Changing a nanobody against a Peptoniphilus FeS cluster biogenesis domain-containing protein

Target sequence: MRIDSLALKYLHENSIDYIVIKSTMDIQFLGCACGGGTEAKIVPVVEEGRGEFKDSSKFILEVIDNINVYIGKSILNNLDDNSEVSVESKFFKKKLVVKNFKSEVLNKI

Starting nanobody (VHH): QVQLQESGGGLVQAGGSLRLSCAKSGRTFDIDTMGWFRQAPGKEREFVAAINFVLDTTNYADSVKGRFTILRDKGMNTAYLQMNSLEPEDTAVYYCAAVQYSEETFKFRIFWGQGTQVTVSS

In silico complex, binder last:
């Protein structure tokens, strides 16, 4: 997994000491064109932190471009060499996101 | 361990508005997503709207886009469904849903509210 140059700039400008990558569950409506229905789906979450990350027993540490990246053990199979931490701008706010995350559909609802 | 408290259903004239609310309580630390489904007589239960509290993302069924808005409180415990421009076809029992997901077990469970009747008269 990589950190893109805009994300690195964002992290340095905001004095972020580490990031945490974990997942949340989202509900997505497929509409009629995809066979219809609603899916429960794992999607990535990126959290930012300063100082020392505590309570890391459920995470592995990867140091990428001198940034401490704590990756949830549960999502290691959802990431690969093409996965990337990027920054998005929405409504005048910047947030960190993961591109090329292998989202897993847990169930159709 | 998870309780859902729904309110806001009732009878409303066509073209009117109604706001549903659903609050979660109990062991809710692993519940990031809440939403609404509905079931009309003789029809299957259908998705209406959902919100993820962590991502602040929303999703809507095509039939309600532009008329319904799902909202949340700051404390991440309550979802609201603002229903505008109501039509008789919106008449249904509306069910709150809360989705529990455990990263430790990779399993999820849906908790359902008791349902609240929404009736839209001509």
């Amino acid at each position: 997994m990589r950190i893109d140059s805009l994300a690195l700039k964002y992290l340095h400008e905001n004095s972020i000491d580490y990031i945490v990558i974990k997942s949340t569950m989202d509900i997505q409506f497929l509409g009629c064109a995809c066979g219809g229905g609603t899916e429960a789906k794992i999607v990535p979450v990126v959290e930012e932190g300063r100082g020392e990350f505590k309570d890391s027993s459920k995470f592995i540490l990867e140091v990428i471009d001198n940034i401490n990246v704590y990756i949830g053990k549960s999502i290691l199979n959802n990431l690969d060499d093409n996965s990337e931490v990027s920054v998005e701008s929405k409504f005048f706010k910047k947030k960190l996101v993961v591109k090329n995350f292998k989202s897993e559909v847990l169930n159709k609802i | 361990q998870v309780q859902l408290q729904e309110s806001g259903g009732g009878l409303v004239q066509a073209g009117g508005s109604l706001r549903l609310s659903c609050a979660k309580s109990g062991r809710t630390f692993d519940i990031d997503t809440m939403g609404w489904f509905r079931q009309a007589p003789g029809k299957e239960r259908e998705f209406v709207a959902a919100i993820n509290f962590v991502l602040d993302t929303t999703n809507y069924a095509d039939s309600v886009k532009g008329r319904f808005t799902i909202l949340r409180d700051k404390g991440m415990n309550t979802a609201y469904l603002q229903m505008n421009s109501l039509e008789p076809e919106d008449t249904a029992v509306y069910y709150c849903a809360a989705v529990q997901y455990s990263e430790e077990t990779f399993k999820f469970r849906i908790f359902w509210g008791q349902g609240t009747q929404v009736t839209v008269s001509s």

The site centered on the target's strand from Lys22 to Phe29, with Ile42, Lys58, Ser74 and the C-terminal tail also involved. The binder met it with its CDR loops and some framework residues. Numbering is sequential along each chain, with no antibody scheme. All structures and binding effects here came from computation, not experiment.

1. N52A with E103S was predicted to impair binding badly. Binder Asn52 (CDR2) had hydrogen-bonded to target Thr24 and the Met25 backbone, and binder Glu103 (CDR3) to target Ser23 and Ser74. The shorter side chains may have given up these anchors, but the mutant had no reliable pose to inspect. The starting design remained the current lead.

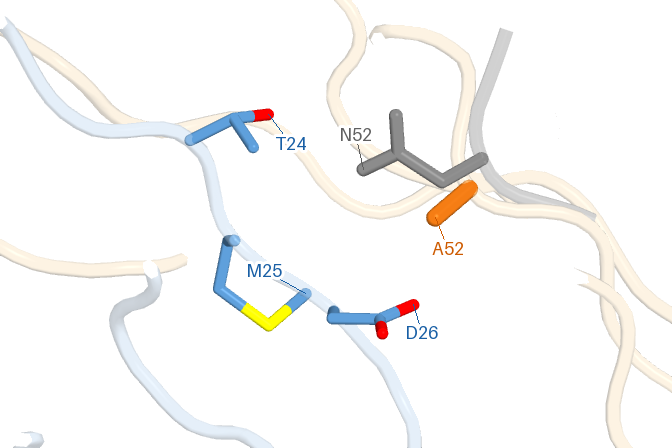
N52A overlaid on the earlier pose near target Thr24, Met25 and Asp26, with old side chains gray, new ones orange and target residues blue. Throughout, dashed lines are the polar contacts of just the one model drawn; the description keeps to bonds found in a majority of the models.

2. Predicted binding by the N59R, E103K mutant trailed far behind the current lead's. In CDR2, Arg59 traded asparagine's hydrogen bond to the target's Phe29 backbone for one to Ile27, and formed a salt bridge with target Asp26. Binder Lys103 held the target's Ser23 backbone but lost Ser74. A positive charge may have been unwelcome on a loop so near target Lys58.

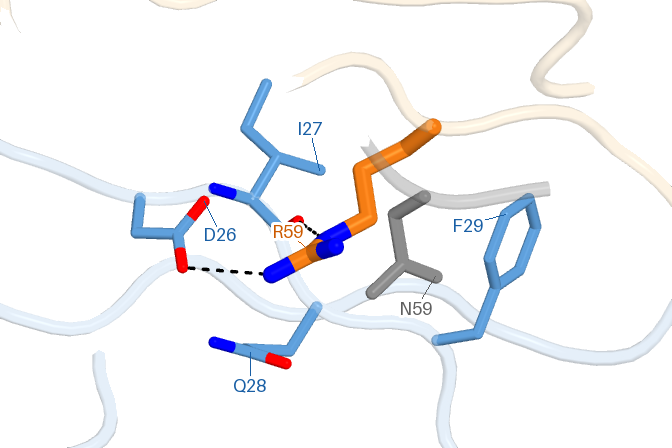
N59R beside target Asp26, Ile27, Gln28 and Phe29.

3. Adding N59R and E103D made no real difference to predicted binding, so neither was kept. Binder Arg59 again paired with target Asp26, while Asp103 made a backbone hydrogen bond to target Ser74. This mutant differed from the previous one only at position 103, which pointed to lysine as the problem there.

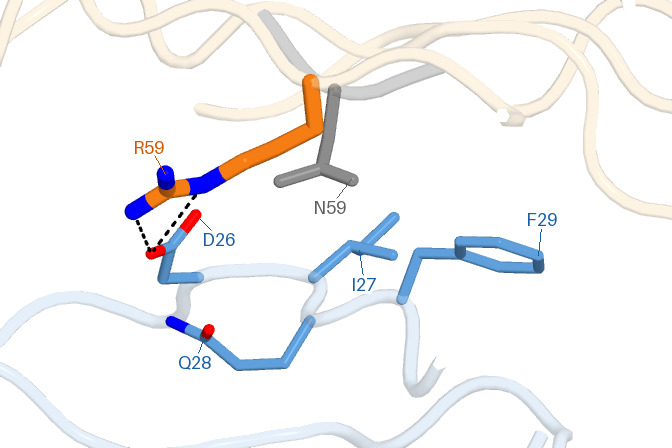
N59R with target residues Asp26 through Phe29.

4. Here was the deal with A50K, F106Y and F108L: predicted binding got worse. The pose shifted, and binder position 50 went from touching target Ile27 to Phe29. In CDR3, Tyr106 hydrogen-bonded to the target's Ser74 backbone, while Leu108 left target Ala40, Leu106 and Asn107 for Met25 and Ile109. A long, charged lysine may have fitted poorly where alanine had sat, though no change was isolated.

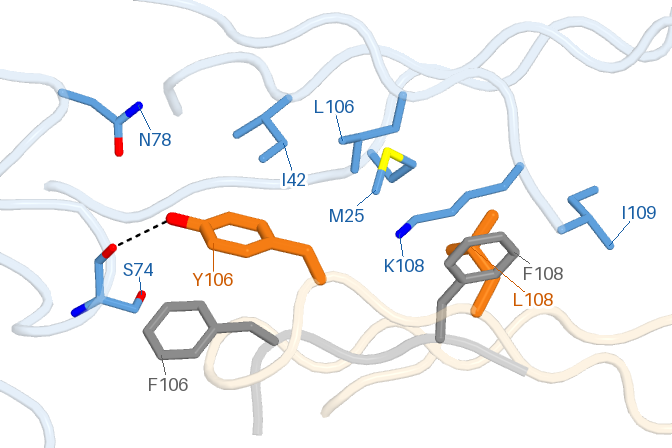
F108L and F106Y among target Met25, Ile42, Ser74, Leu106 and Ile109.

5. T33S with L55F didn't move predicted binding. In CDR1, Ser33 kept threonine's hydrogen bond to the target's Met25 backbone and its contact with Ile27. The larger Phe55 in CDR2 reached target Val45 as well as Thr24, but binder Asp32 and Asn52 lost their hydrogen bonds to Thr24. Gains and losses perhaps canceled, and the current lead stayed.

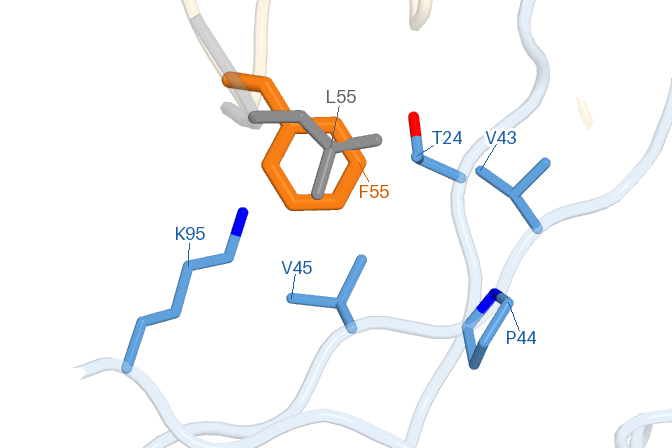
L55F near target Thr24, Val43 and Val45.

6. Modelled binding by the L55P, T57I, F106Y mutant fell far short of the current lead's. Binder Leu55 had rested against target Thr24, Thr57 had grazed target Asp26, and Phe106 had lain against target Ser74. Proline restricts the backbone and might have distorted CDR2, but without a dependable pose that was only a guess.

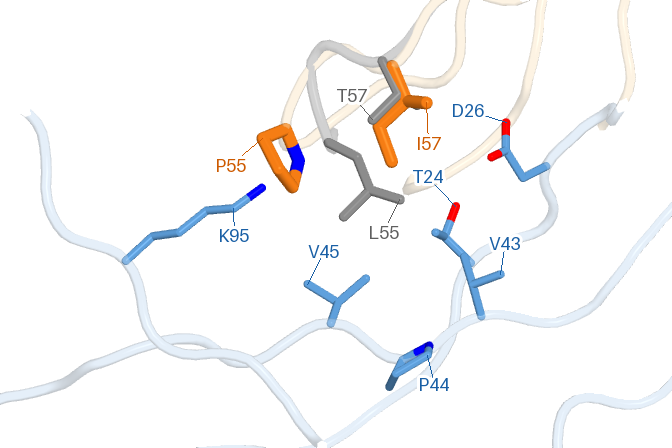
L55P and T57I overlaid on the earlier pose near target Thr24, Asp26 and Val43.

7. Adding E104D and F106L made predicted binding tighter, and this mutant became the current lead. The shorter binder Asp104 kept the salt bridge with target Lys58, and binder Leu106 still touched target Ser74. Nearby, binder Tyr101 gained a hydrogen bond to target Ser23 as Glu103 lost one and met target Lys22. The smaller side chains may have let CDR3 settle better, since their own partners were unchanged.

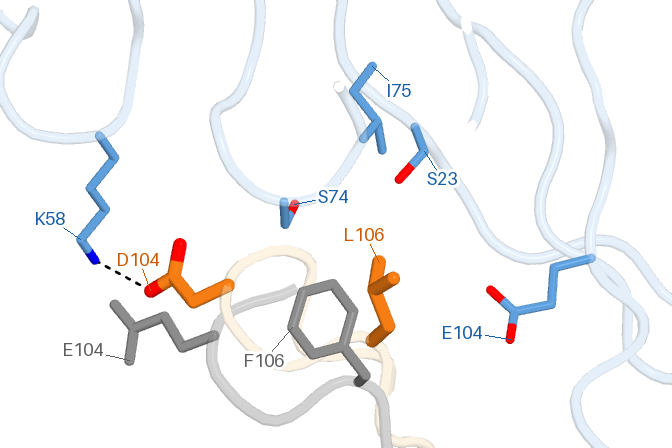
F106L and E104D near target Ser23, Lys58 and Ser74.

8. The story with V99I and F108Y was that predicted binding stayed about the same. In CDR3, Ile99 touched target Met25 and Ile27 just as valine had. Binder Tyr108 hydrogen-bonded to target Asn107 and exchanged Ala40 for Met25. A new hydrogen bond has to replace bonds to water, which may explain the lack of benefit. This mutant was set aside.

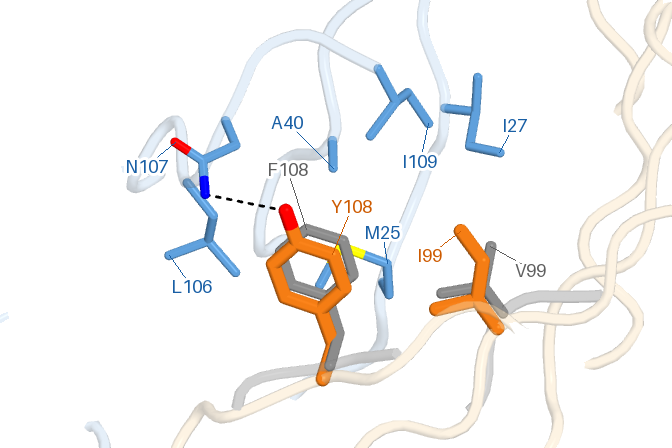
F108Y and V99I near target Met25, Ile27, Leu106 and Asn107.

9. The T33I, V99I, E103D mutant was worth a look, because it improved predicted binding. Binder Ile33 gave up threonine's hydrogen bond to the target's Met25 backbone and nestled against Met25 and Ile27, a greasy patch that plausibly suited it. Binder Ile99 and Asp103 kept their predecessors' partners. Both had appeared in neutral mutants, hinting at Ile33 without isolating it. All three changes entered the current lead.

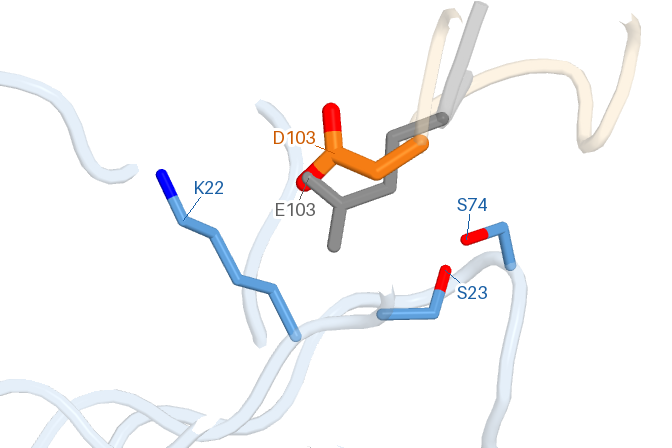
E103D beside target Lys22, Ser23 and Ser74.

10. Predicted binding by the D103Y, I110V mutant surpassed the current lead's, so it took over. Binder Tyr103 kept the contact with target Lys22 and the backbone hydrogen bond to Ser74, and also reached target Phe59. Its ring probably covered surface that aspartate could not. The smaller binder Val110 drew back from target Ile109, which binder Ile99 and Trp112 now touched.

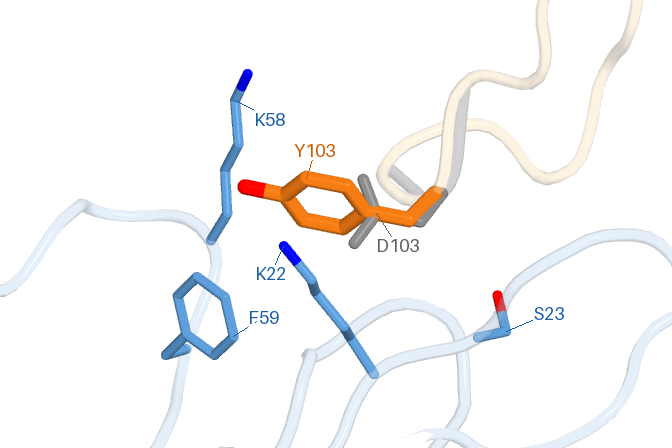
D103Y among target Lys22, Ser23, Lys58 and Phe59.

11. Adding L55F, N59R and D104H made predicted binding much weaker. Binder Phe55 exchanged target Asp26 for Val45, and Arg59 bonded to the target's Ile27 backbone in place of Phe29. Binder His104 still touched target Lys58 but lost the salt bridge. That loss was the likeliest culprit, since the other changes had each appeared in a neutral mutant, albeit on the starting design.

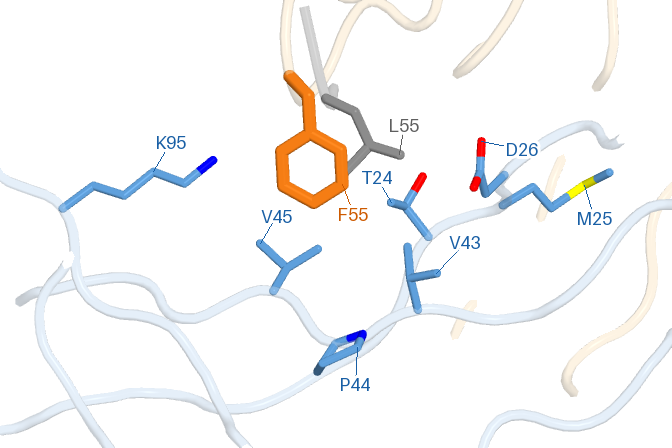
L55F near target Thr24, Asp26, Val43 and Val45.

12. As for N52S, Y101L and Y103F, this mutant was predicted to bind far worse. Binder Ser52 seemed too short to keep asparagine's hydrogen bond to the target's Met25 backbone. Binder Leu101 still touched target Ser23, Thr24, Met25 and Ile42, but could not hydrogen-bond to Ser23. Binder Phe103 kept tyrosine's contacts and added target Lys58. The lost polar anchors probably mattered.

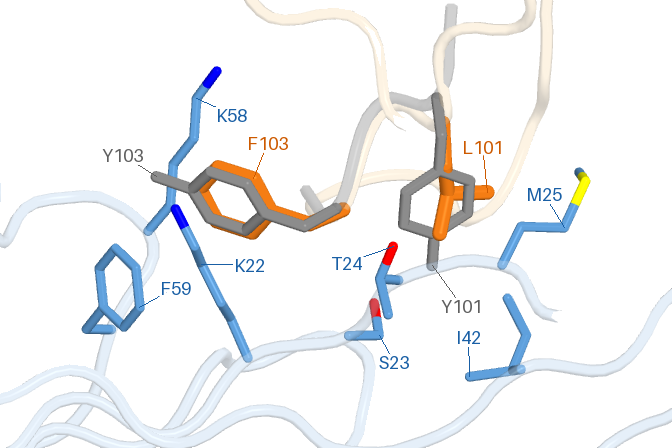
Y101L and Y103F near target Lys22, Ser23, Met25, Ile42 and Phe59.

13. Y103F with L106Y impaired predicted binding. Binder Phe103 again kept tyrosine's partners and added target Lys58. Binder Tyr106 retained target Ile42 and Ser74, reached Ile75, and hydrogen-bonded to Asn78 and the Ser74 backbone. These richer contacts did not explain the decline, though every mutant carrying Tyr106 had now fared poorly.

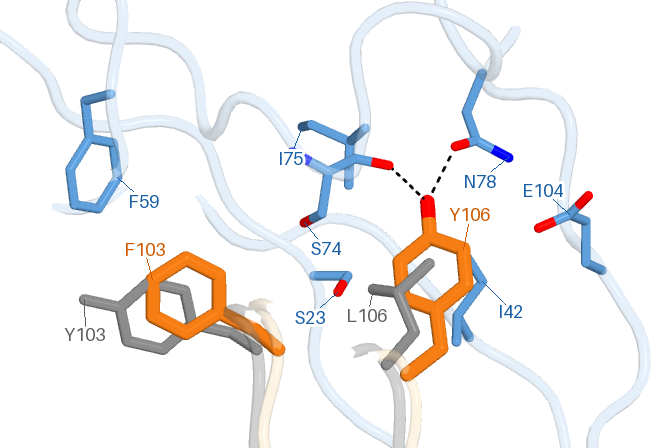
L106Y and Y103F near target Ile42, Phe59, Ser74, Ile75 and Asn78.

14. Computed binding by the I33T, Y101S mutant lagged far behind the current lead's. Binder Thr33 regained its hydrogen bond to the target's Met25 backbone. Binder Ser101, however, touched only Met25, abandoning target Ser23, Thr24 and Ile42. Threonine had been tolerated at position 33 in earlier leads, so losing the tyrosine probably did most of the damage.

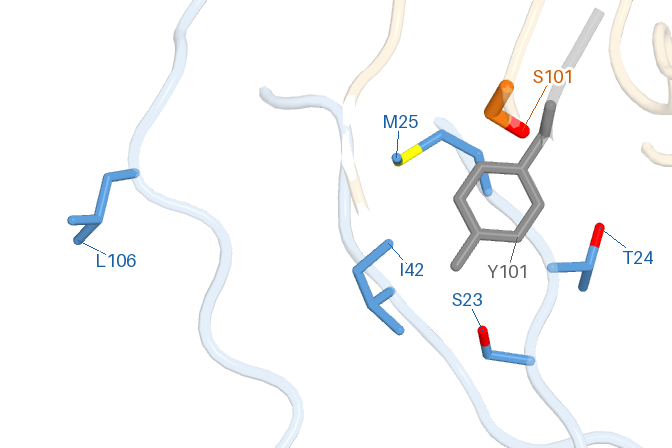
Y101S near target Ser23, Thr24, Met25 and Ile42.

15. Adding D32T, N52E and Y103L weakened predicted binding sharply, leaving no trustworthy pose. Binder Asp32 had only brushed target Thr24, whereas Asn52 had bonded to the target's Met25 backbone and Tyr103 had covered target Lys22 and Phe59. Glutamate lacks asparagine's hydrogen bond donor and might have been repelled by target Asp26, but the changes could not be separated.

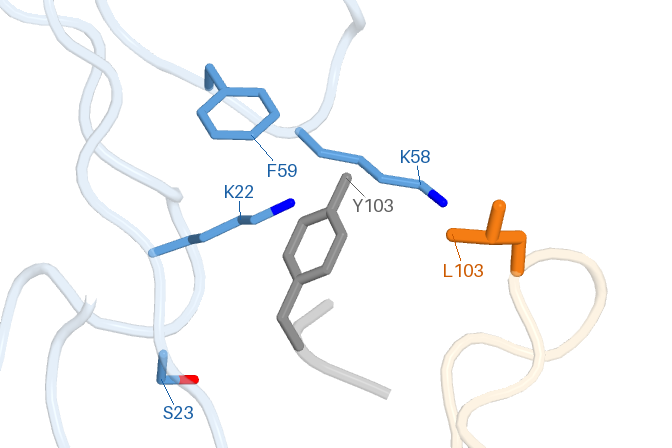
Y103L overlaid on the earlier pose near target Lys22, Lys58 and Phe59.

16. The deal with Y101P and Y103T was that predicted binding got far worse. Binder Pro101 only skimmed target Thr24 and Met25, and Thr103 made no lasting contact. Binder Leu106 also lost target Ser74. Removing both rings apparently loosened CDR3's hold, and proline may have reshaped the loop too.

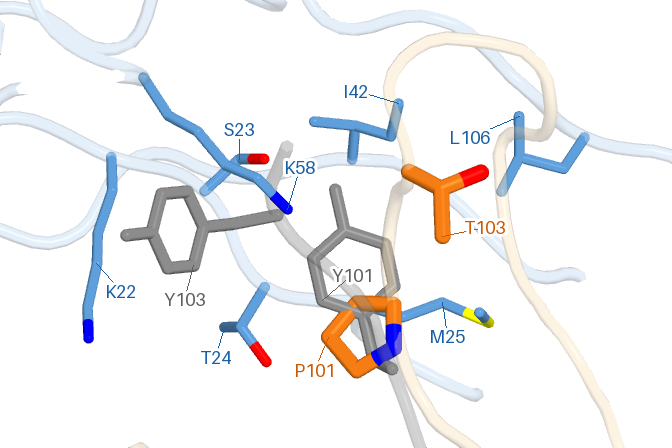
Y101P and Y103T near target Lys22, Ser23, Thr24, Met25 and Ile42.

The best design was mutant 10, carrying T33I, V99I, E103Y, E104D, F106L and I110V relative to the start. It was predicted to bind far better than the starting nanobody, with a confidently modelled interface.

Final sequence: QVQLQESGGGLVQAGGSLRLSCAKSGRTFDIDIMGWFRQAPGKEREFVAAINFVLDTTNYADSVKGRFTILRDKGMNTAYLQMNSLEPEDTAVYYCAAIQYSYDTLKFRVFWGQGTQVTVSS

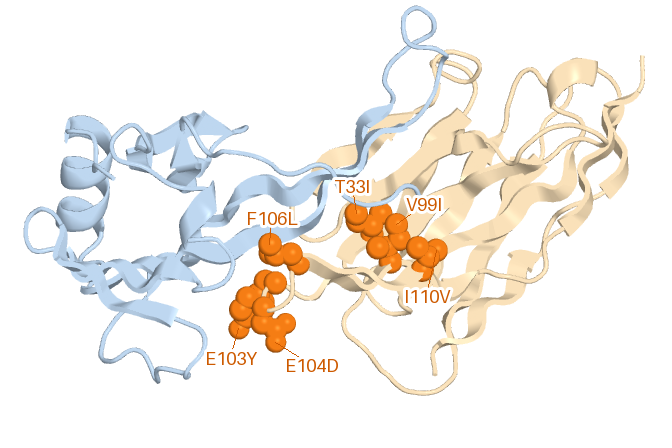
The final complex, with the target pale blue, the binder pale orange and the changed side chains as orange spheres.

The predictions favored a binder that covered the target's Met25 and Ile27 with hydrophobic side chains while keeping a few polar anchors. Isoleucines at binder positions 33 and 99 flanked Met25, and binder Phe37, Phe108 and Trp112 met target Ile109. In CDR2, Asn52 and Asn59 bonded to the target's backbone, with Leu55 against target Thr24. In CDR3, the preference was for Tyr101 across target Ser23, Met25 and Ile42, Tyr103 against target Lys22 and Phe59, an acid at 104 for target Lys58, and leucine at 106 beside target Ser74.

The predictions argued against lysine at binder position 103, losing the acid at 104, tyrosine at 106, replacing Asn52 or Tyr101, and prolines in the contact loops. Every mutant combined changes, so most of these preferences were inferences, and extra contacts alone did not guarantee better predicted binding.